# Designing a nanobody against a sorting domain protein

The target is the Secretion system C-terminal sorting domain-containing protein from the Bacteroidota/Chlorobiota group.

Target sequence: MKSNINGVLTEYKLGQNYPNPFNPSTKINFSLPERLFISLKIFNSLGEEIETLLNEEFEKGSYEYEWNAANLPSGIYFYKLQTDSFTETKKMILLK

Starting nanobody, numbered sequentially along the chain: QVQLQQSGGGLVQAGGSLRLSCAASGRTSSIKYVGWFRQAPGKEREFVGGILSTPSLTTYADSVRGRFTISRDDAKATVYLQMNSLKPEDTAVYYCATSSRSKPAQSASEFGIWGQGTQVTVSS

Predicted structure:
């Protein structure tokens, strides 16, 4: 059981986007346990990188990125949060 | 040449909601990041959350995550702090502030322009 009774905990997390499915905007939540260089990238269903949302150093904390995909076709997309020591990818569904 | 006018606030019962507004005037196109801070009596000013306009990114302090939401209306050059599920420990003077940097910031020293503050009081 993870304990957070001693105060605020910040750890690596990549949340499932919401809404999902979405049209045309969705929110991607993530958390960083320390000051880190991160990337947040979007891939299509063929695994091709189609957009880099974030690629810079961020302070410890919790973040919410609002992504607008109005110029993309409906389909399955992936978002990947990557640091030196943490990588996670999740699926999202754009339904126009 | 940017000025921030705050509005909203007041007295609310625990569990209630309030919405604070931070309306910018002047050279509003120079505003890149807007942060919210609060200061309770006898305490240091603390970061609550912030919103970056490009890319659209919000940040929240862990003590308010899930309860507070920051949004903006670009046509009105206004940023909002929606505070839900308020607790007595949320009682403070709330300030909005701006930074010209195109990245999130959490330290008060990184903000050059501050609103006048508005009192939020949460009764038990």
């Amino acid at each position: 059981m993870k304990s957070n009774i001693n105060g605020v905990l910040t750890e690596y997390k990549l949340g499932q986007n919401y809404p999902n499915p979405f049209n045309p905007s969705t929110k991607i939540n993530f958390s960083l346990p320390e000051r880190l260089f991160i990337s947040l990238k979007i891939f299509n269903s063929l695994g091709e990188e189609i957009e880099t949302l974030l690629n810079e150093e961020f302070e410890k904390g919790s973040y919410e990125y609002e992504w607008n995909a109005a110029n993309l076709p409906s389909g399955i997309y992936f978002y990947k949060l990557q640091t030196d020591s943490f990588t996670e990818t999740k699926k999202m569904i754009l339904l126009k | 040449q940017v000025q921030l006018q705050q509005s909203g606030g007041g007295l609310v019962q625990a569990g209630g909601s309030l919405r604070l507004s931070c309306a910018a005037s002047g050279r509003t196109s120079s505003i890149k990041y807007v942060g919210w801070f609060r200061q309770a009596p006898g305490k240091e000013r603390e970061f609550v959350g912030g919103i970056l306009s490009t890319p659209s990114l919000t940040t929240y302090a862990d003590s308010v995550r899930g309860r507070f939401t920051i949004s903006r209306d670009d046509a009105k050059a206004t940023v909002y702090l929606q505070m839900n599920s308020l607790k007595p420990e949320d009682t403070a003077v709330y300030y909005c502030a701006t930074s010209s940097r195109s990245k999130p910031a959490q330290s008060a020293s990184e903000f050059g322009i501050w609103g006048q503050g508005t009192q939020v009081t949460v009764s038990s």

All structures and binding effects here are computed rather than measured, and could be mistaken.

1. What is the verdict on the binder replacements P55S, K103Y and Q106F? Detrimental, by prediction. In the starting design, P55 in CDR2 rests on target Y65, while in CDR3, K103 lies near the like-charged target R35 and Q106 hydrogen-bonds to the backbone of target K60. Phenylalanine's side chain cannot make that bond, but the mutant has no reliable pose to show which change matters.

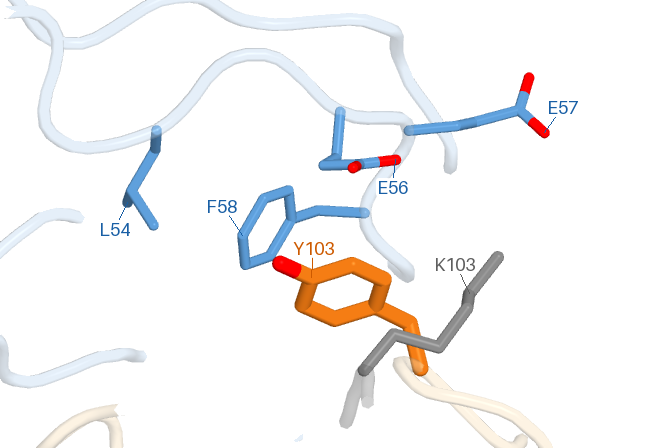
K103Y beside target L54, E56, E57 and F58, with the old side chain gray, the new one orange and target residues blue. Dashes in these pictures mark polar contacts in a single prediction; some don't hold up in repeat predictions, and the text doesn't count them.

2. Does the P55S, S56E, L57I mutant at least match the current lead? No, it is predicted to fall short, and its placement is uncertain. In the lead, binder S56 pairs backbone to backbone with target E66, and binder L57 nestles against target F30, F58, Y63 and Y65. A glutamate at 56 might repel E66, though that change is not tested alone.

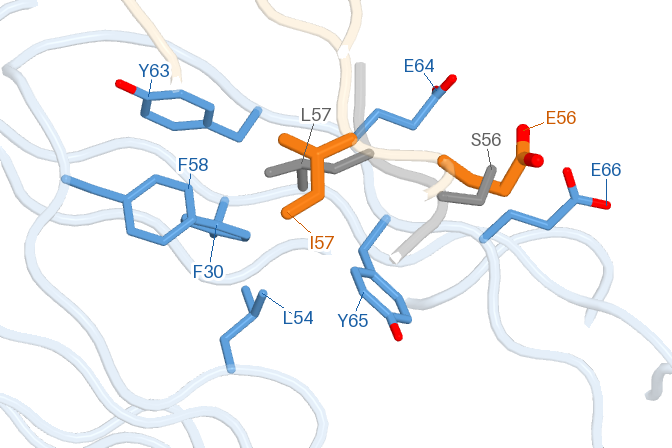
L57I and S56E near target F30, F58, Y63, Y65 and E66.

3. Are L57K, T58Y and P104I together a help, a hindrance or neither? A predicted hindrance. Binder T58 shares a backbone hydrogen bond with target E64, and binder P104 joins L57 against target F58 and Y63. The mutant cannot be placed with confidence, but a charged lysine plausibly suits this aromatic patch poorly.

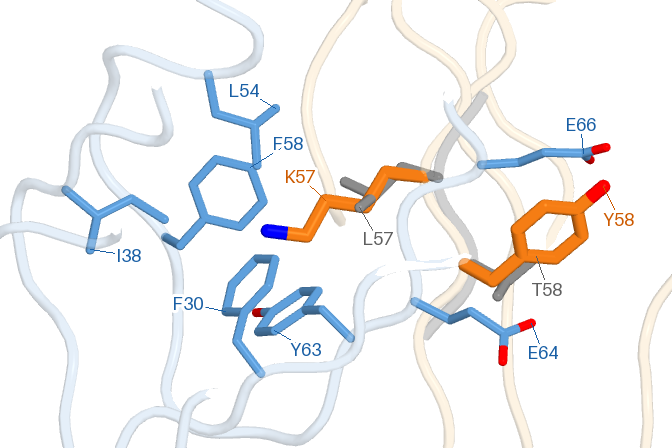
L57K and T58Y laid onto the earlier design's pose, near target F30, F58, Y63 and E64.

4. Does the P55A, S56P, T58I mutant bind more or less avidly than the current lead? About equally, in the prediction, and the lead stays. These CDR2 positions meet target Y65, E66 and E64, respectively. Proline lacks a backbone NH and might be expected to disturb the pairing there; with no dependable pose, the tie goes unexplained.

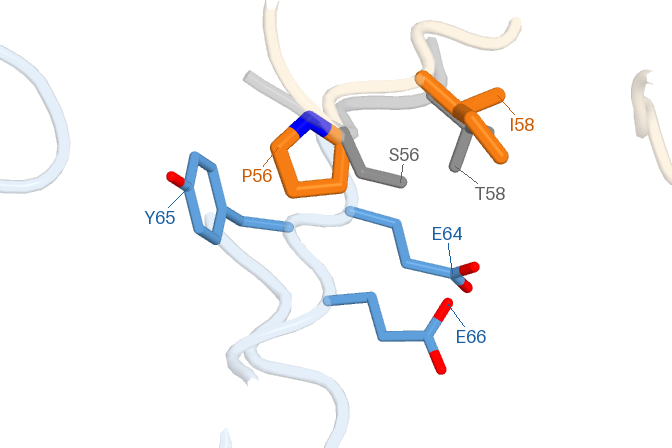
S56P and T58I beside target E64, Y65 and E66.

5. Does L57F make a better binder than the current lead? No, a worse one is predicted. The binder's leucine sits against target F30, F58, Y63 and Y65, so another ring might seem welcome. Yet this lone replacement leaves no convincing pose, suggesting that the site favors a smaller, aliphatic shape.

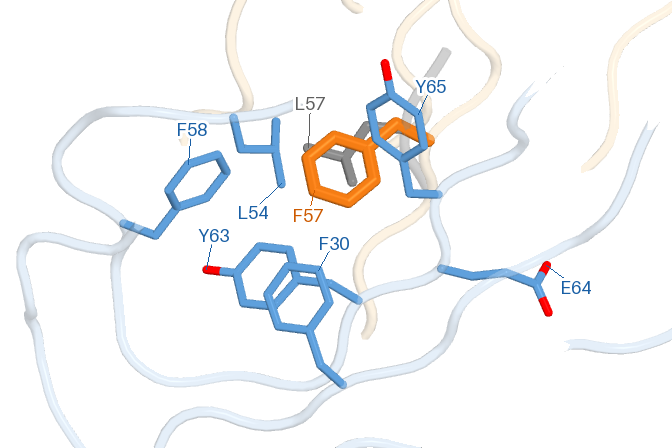
L57F among target F30, F58, Y63 and Y65.

6. What is the verdict on P55M, L57G and K103R? Predicted to be detrimental, with the binding geometry unresolved. Glycine removes the side chain that covers the target's aromatic patch, methionine replaces the rigid ring against target Y65, and arginine keeps a positive charge at a position near target R35. Any of these could contribute.

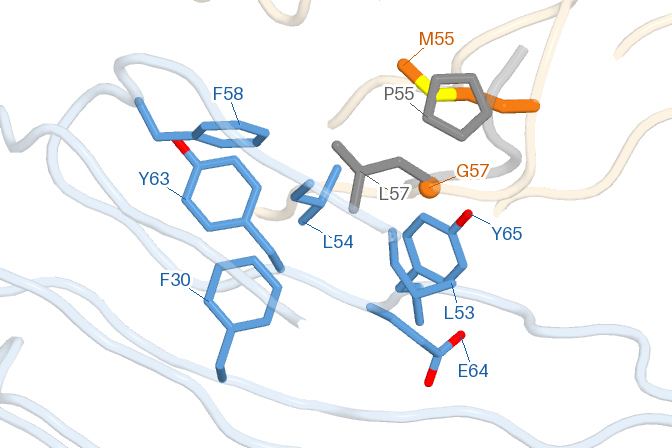
P55M and L57G laid onto the earlier design's pose, near target F30, F58, Y63 and Y65.

7. Is the L57K, P104S, Q106L mutant at least as good as the current lead? No, its computed binding is weaker, and no clear pose emerges. Both binder residues that cover target F58 and Y63 turn polar, while leucine has no side-chain donor for the backbone of target K60. The chemistry seems mismatched at each site.

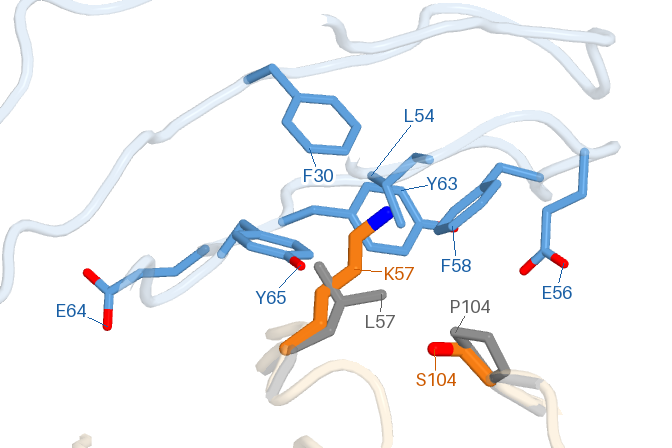
L57K and P104S laid onto the earlier design's pose, near target F58, Y63 and Y65.

8. Does S56I help, hinder or do neither? It is predicted to help, and this mutant becomes the current lead. Binder I56 keeps serine's backbone hydrogen bond with target E66 and adds side-chain packing against that residue. Beta-branched side chains favor extended backbones, so isoleucine may also steady the pairing with the target strand.

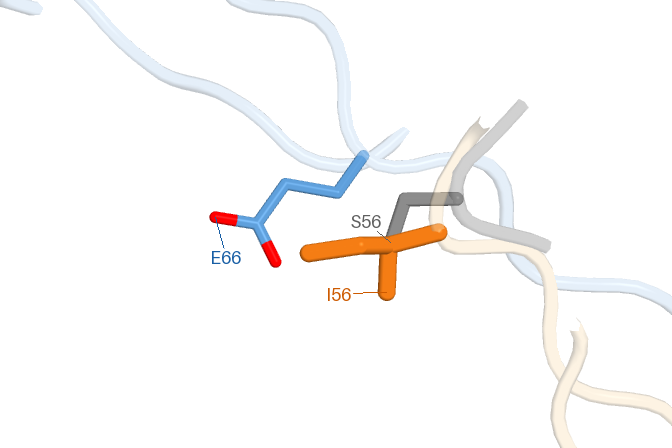
S56I beside target E66.

9. Does the P55L, I56Y, T58I mutant bind more or less avidly than the current lead? Far less avidly, by prediction. It alters the binder residues lying along target E64, Y65 and E66, and has no trustworthy pose. Giving up the isoleucine fit against E66 is a plausible cause, but the other replacements may share the blame.

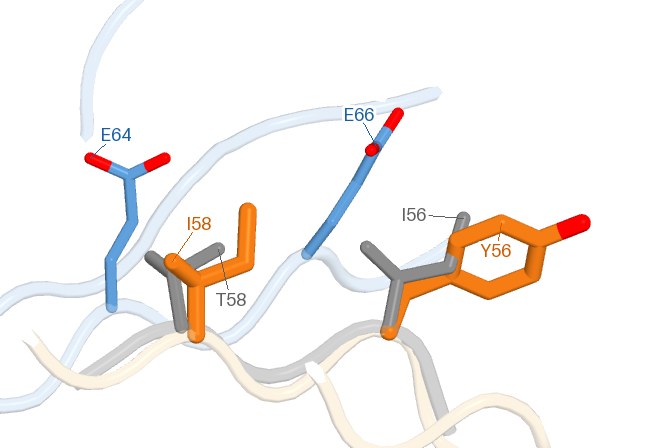
I56Y and T58I beside target E64 and E66.

10. Is the L57I, Q106K, E110D mutant a better binder than the current lead? Yes, according to the prediction, and it takes over as lead. Binder I57 touches target F58, Y63 and Y65 just as leucine does, K106 preserves the bond to the backbone of target K60, and position 110 has no lasting contact before or after. Binder framework residue Y60 even loses its backbone bond with target S62, so the contacts do not account for the gain.

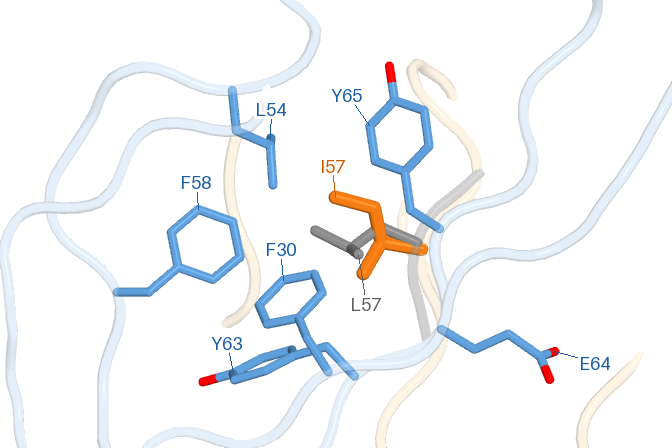
L57I near target F58, Y63 and Y65.

11. What is the verdict on Y33A with P104V? Highly beneficial in the model, and both are carried forward. Binder V104 covers target F58 and Y63 as proline does, while position 33 in CDR1 makes no steady contact either way. Binder K106 now also hydrogen-bonds to and lies against target Y63, and binder R65 leans on target S62. CDR3 may settle more snugly, though neither replacement can be credited alone.

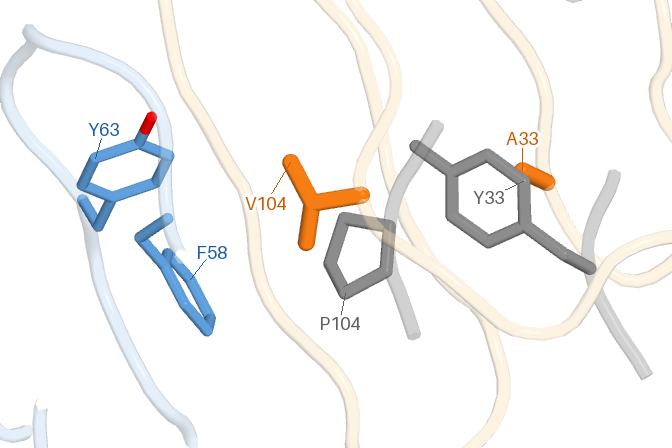
P104V and Y33A, with target F58 and Y63.

12. Does the I56N, V104Y, K106L mutant hold its own against the current lead? No, it is predicted to fall far short. It gives up the isoleucine against target E66, puts a bulky ring where valine meets target F58 and Y63, and removes the amine that bonds to target K60 and Y63. Lacking a credible pose, these remain only possible causes.

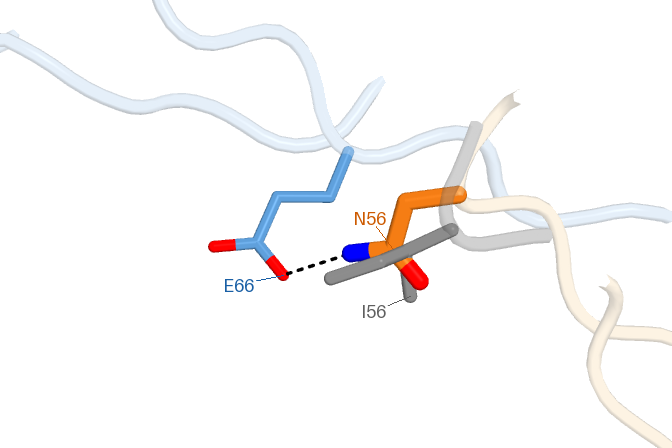
I56N beside target E66.

13. Are I56S, I57L and K106Q a help, a hindrance or neither? A major hindrance, as modelled. All three restore starting residues. Binder S56 keeps its backbone bond but stops packing on target E66, and Q106 keeps its hydrogen bonds but stops packing on target Y63. Binder L57 and P55 gain contact with target L54, while binder K103 again nears the like-charged target R35. Since these hydrogen bonds survive, side-chain fit probably matters greatly.

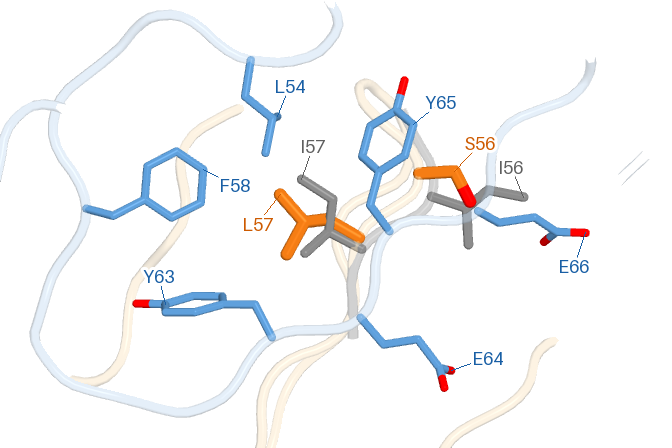
I57L and I56S near target L54, F58, Y63, Y65 and E66.

14. Does the T58W, T59S, K103L mutant bind more or less avidly than the current lead? Much less avidly, the prediction says. Binder W58 keeps the backbone bond with target E64 and adds packing on target K27 and E64. Binder S59 still touches target Y63 but lacks threonine's bond to the backbone of target S62, and L103 loses lysine's glancing contact with the acidic target E56 and E57. These polar losses may matter, even though binder Y60 regains its bond with target S62 and binder K106 reaches target E59.

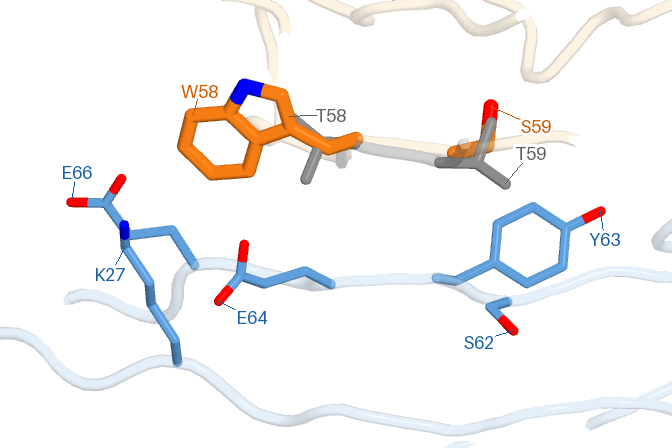
T58W and T59S near target K27, S62, Y63 and E64.

15. Do T54N and A105L together improve on the current lead? No, predicted binding is about equal, and neither is kept. Binder positions 54 in CDR2 and 105 in CDR3 make no lasting contact with the target before or after, which fits the lack of effect.

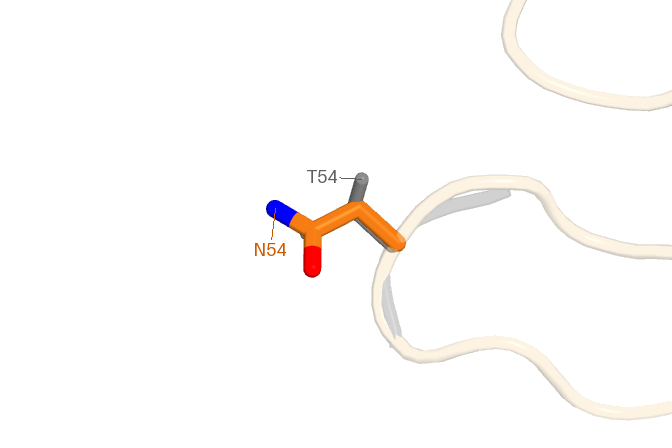
T54N, with no target residue close enough to be drawn.

16. What is the verdict on S53L, T54N and S107R? Predicted to be beneficial, and all three are kept. Binder positions 53 and 54 remain without steady contacts, but R107 forms a salt bridge with target loop residue E59, where serine had no stable partner. That bridge is the likeliest source of the gain, although it is not isolated, the arginine also approaches the positive target R35, and binder I57 loses touch with target F58.

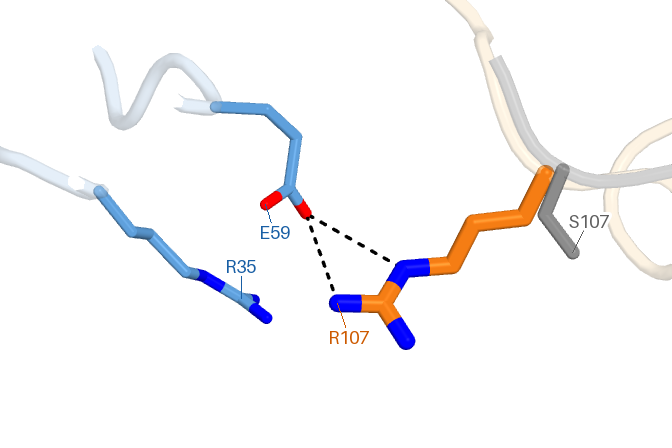
S107R near target R35 and E59.

The best design overall carries Y33A, S53L, T54N, S56I, L57I, P104V, Q106K, S107R and E110D. It is predicted to bind far better than the start, with a confidently modelled interface.

Final sequence: QVQLQQSGGGLVQAGGSLRLSCAASGRTSSIKAVGWFRQAPGKEREFVGGILLNPIITTYADSVRGRFTISRDDAKATVYLQMNSLKPEDTAVYYCATSSRSKVAKRASDFGIWGQGTQVTVSS

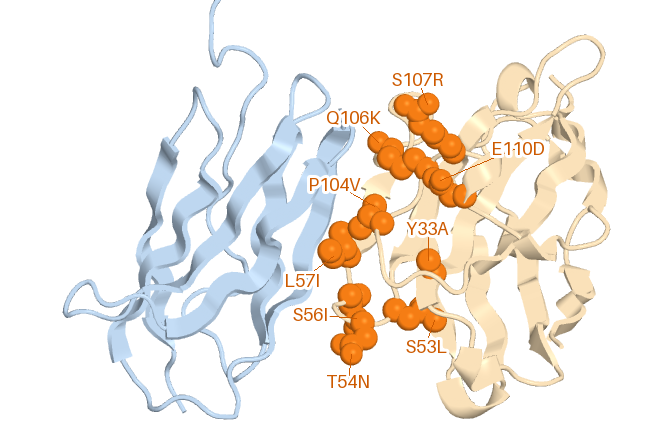
The final complex, with the target pale blue, the binder pale orange and side chains that differ from the start as orange spheres.

The predictions favor a binder whose CDR2 runs along the target strand from S62 to E66. Binder I56 and T58 pair through their backbones with target E66 and E64, binder T59 bonds to the backbone of target S62, and binder P55 rests on target Y65. Isoleucine at 56 is the one gain demonstrated by a single replacement.

The target's aromatic surface appears to want compact aliphatic side chains: binder I57 against Y63 and Y65, and binder V104 against F58 and Y63. At the neighboring target loop, the predictions favor long, basic side chains, with binder K106 bonding to the backbone of K60 while lying on target Y63, and binder R107 pairing with E59.

Phenylalanine at binder position 57 is disfavored on its own. With less certainty, because they appear only in combinations, the predictions also argue against lysine or glycine at 57, serine or tyrosine at 104, and leucine or phenylalanine at 106.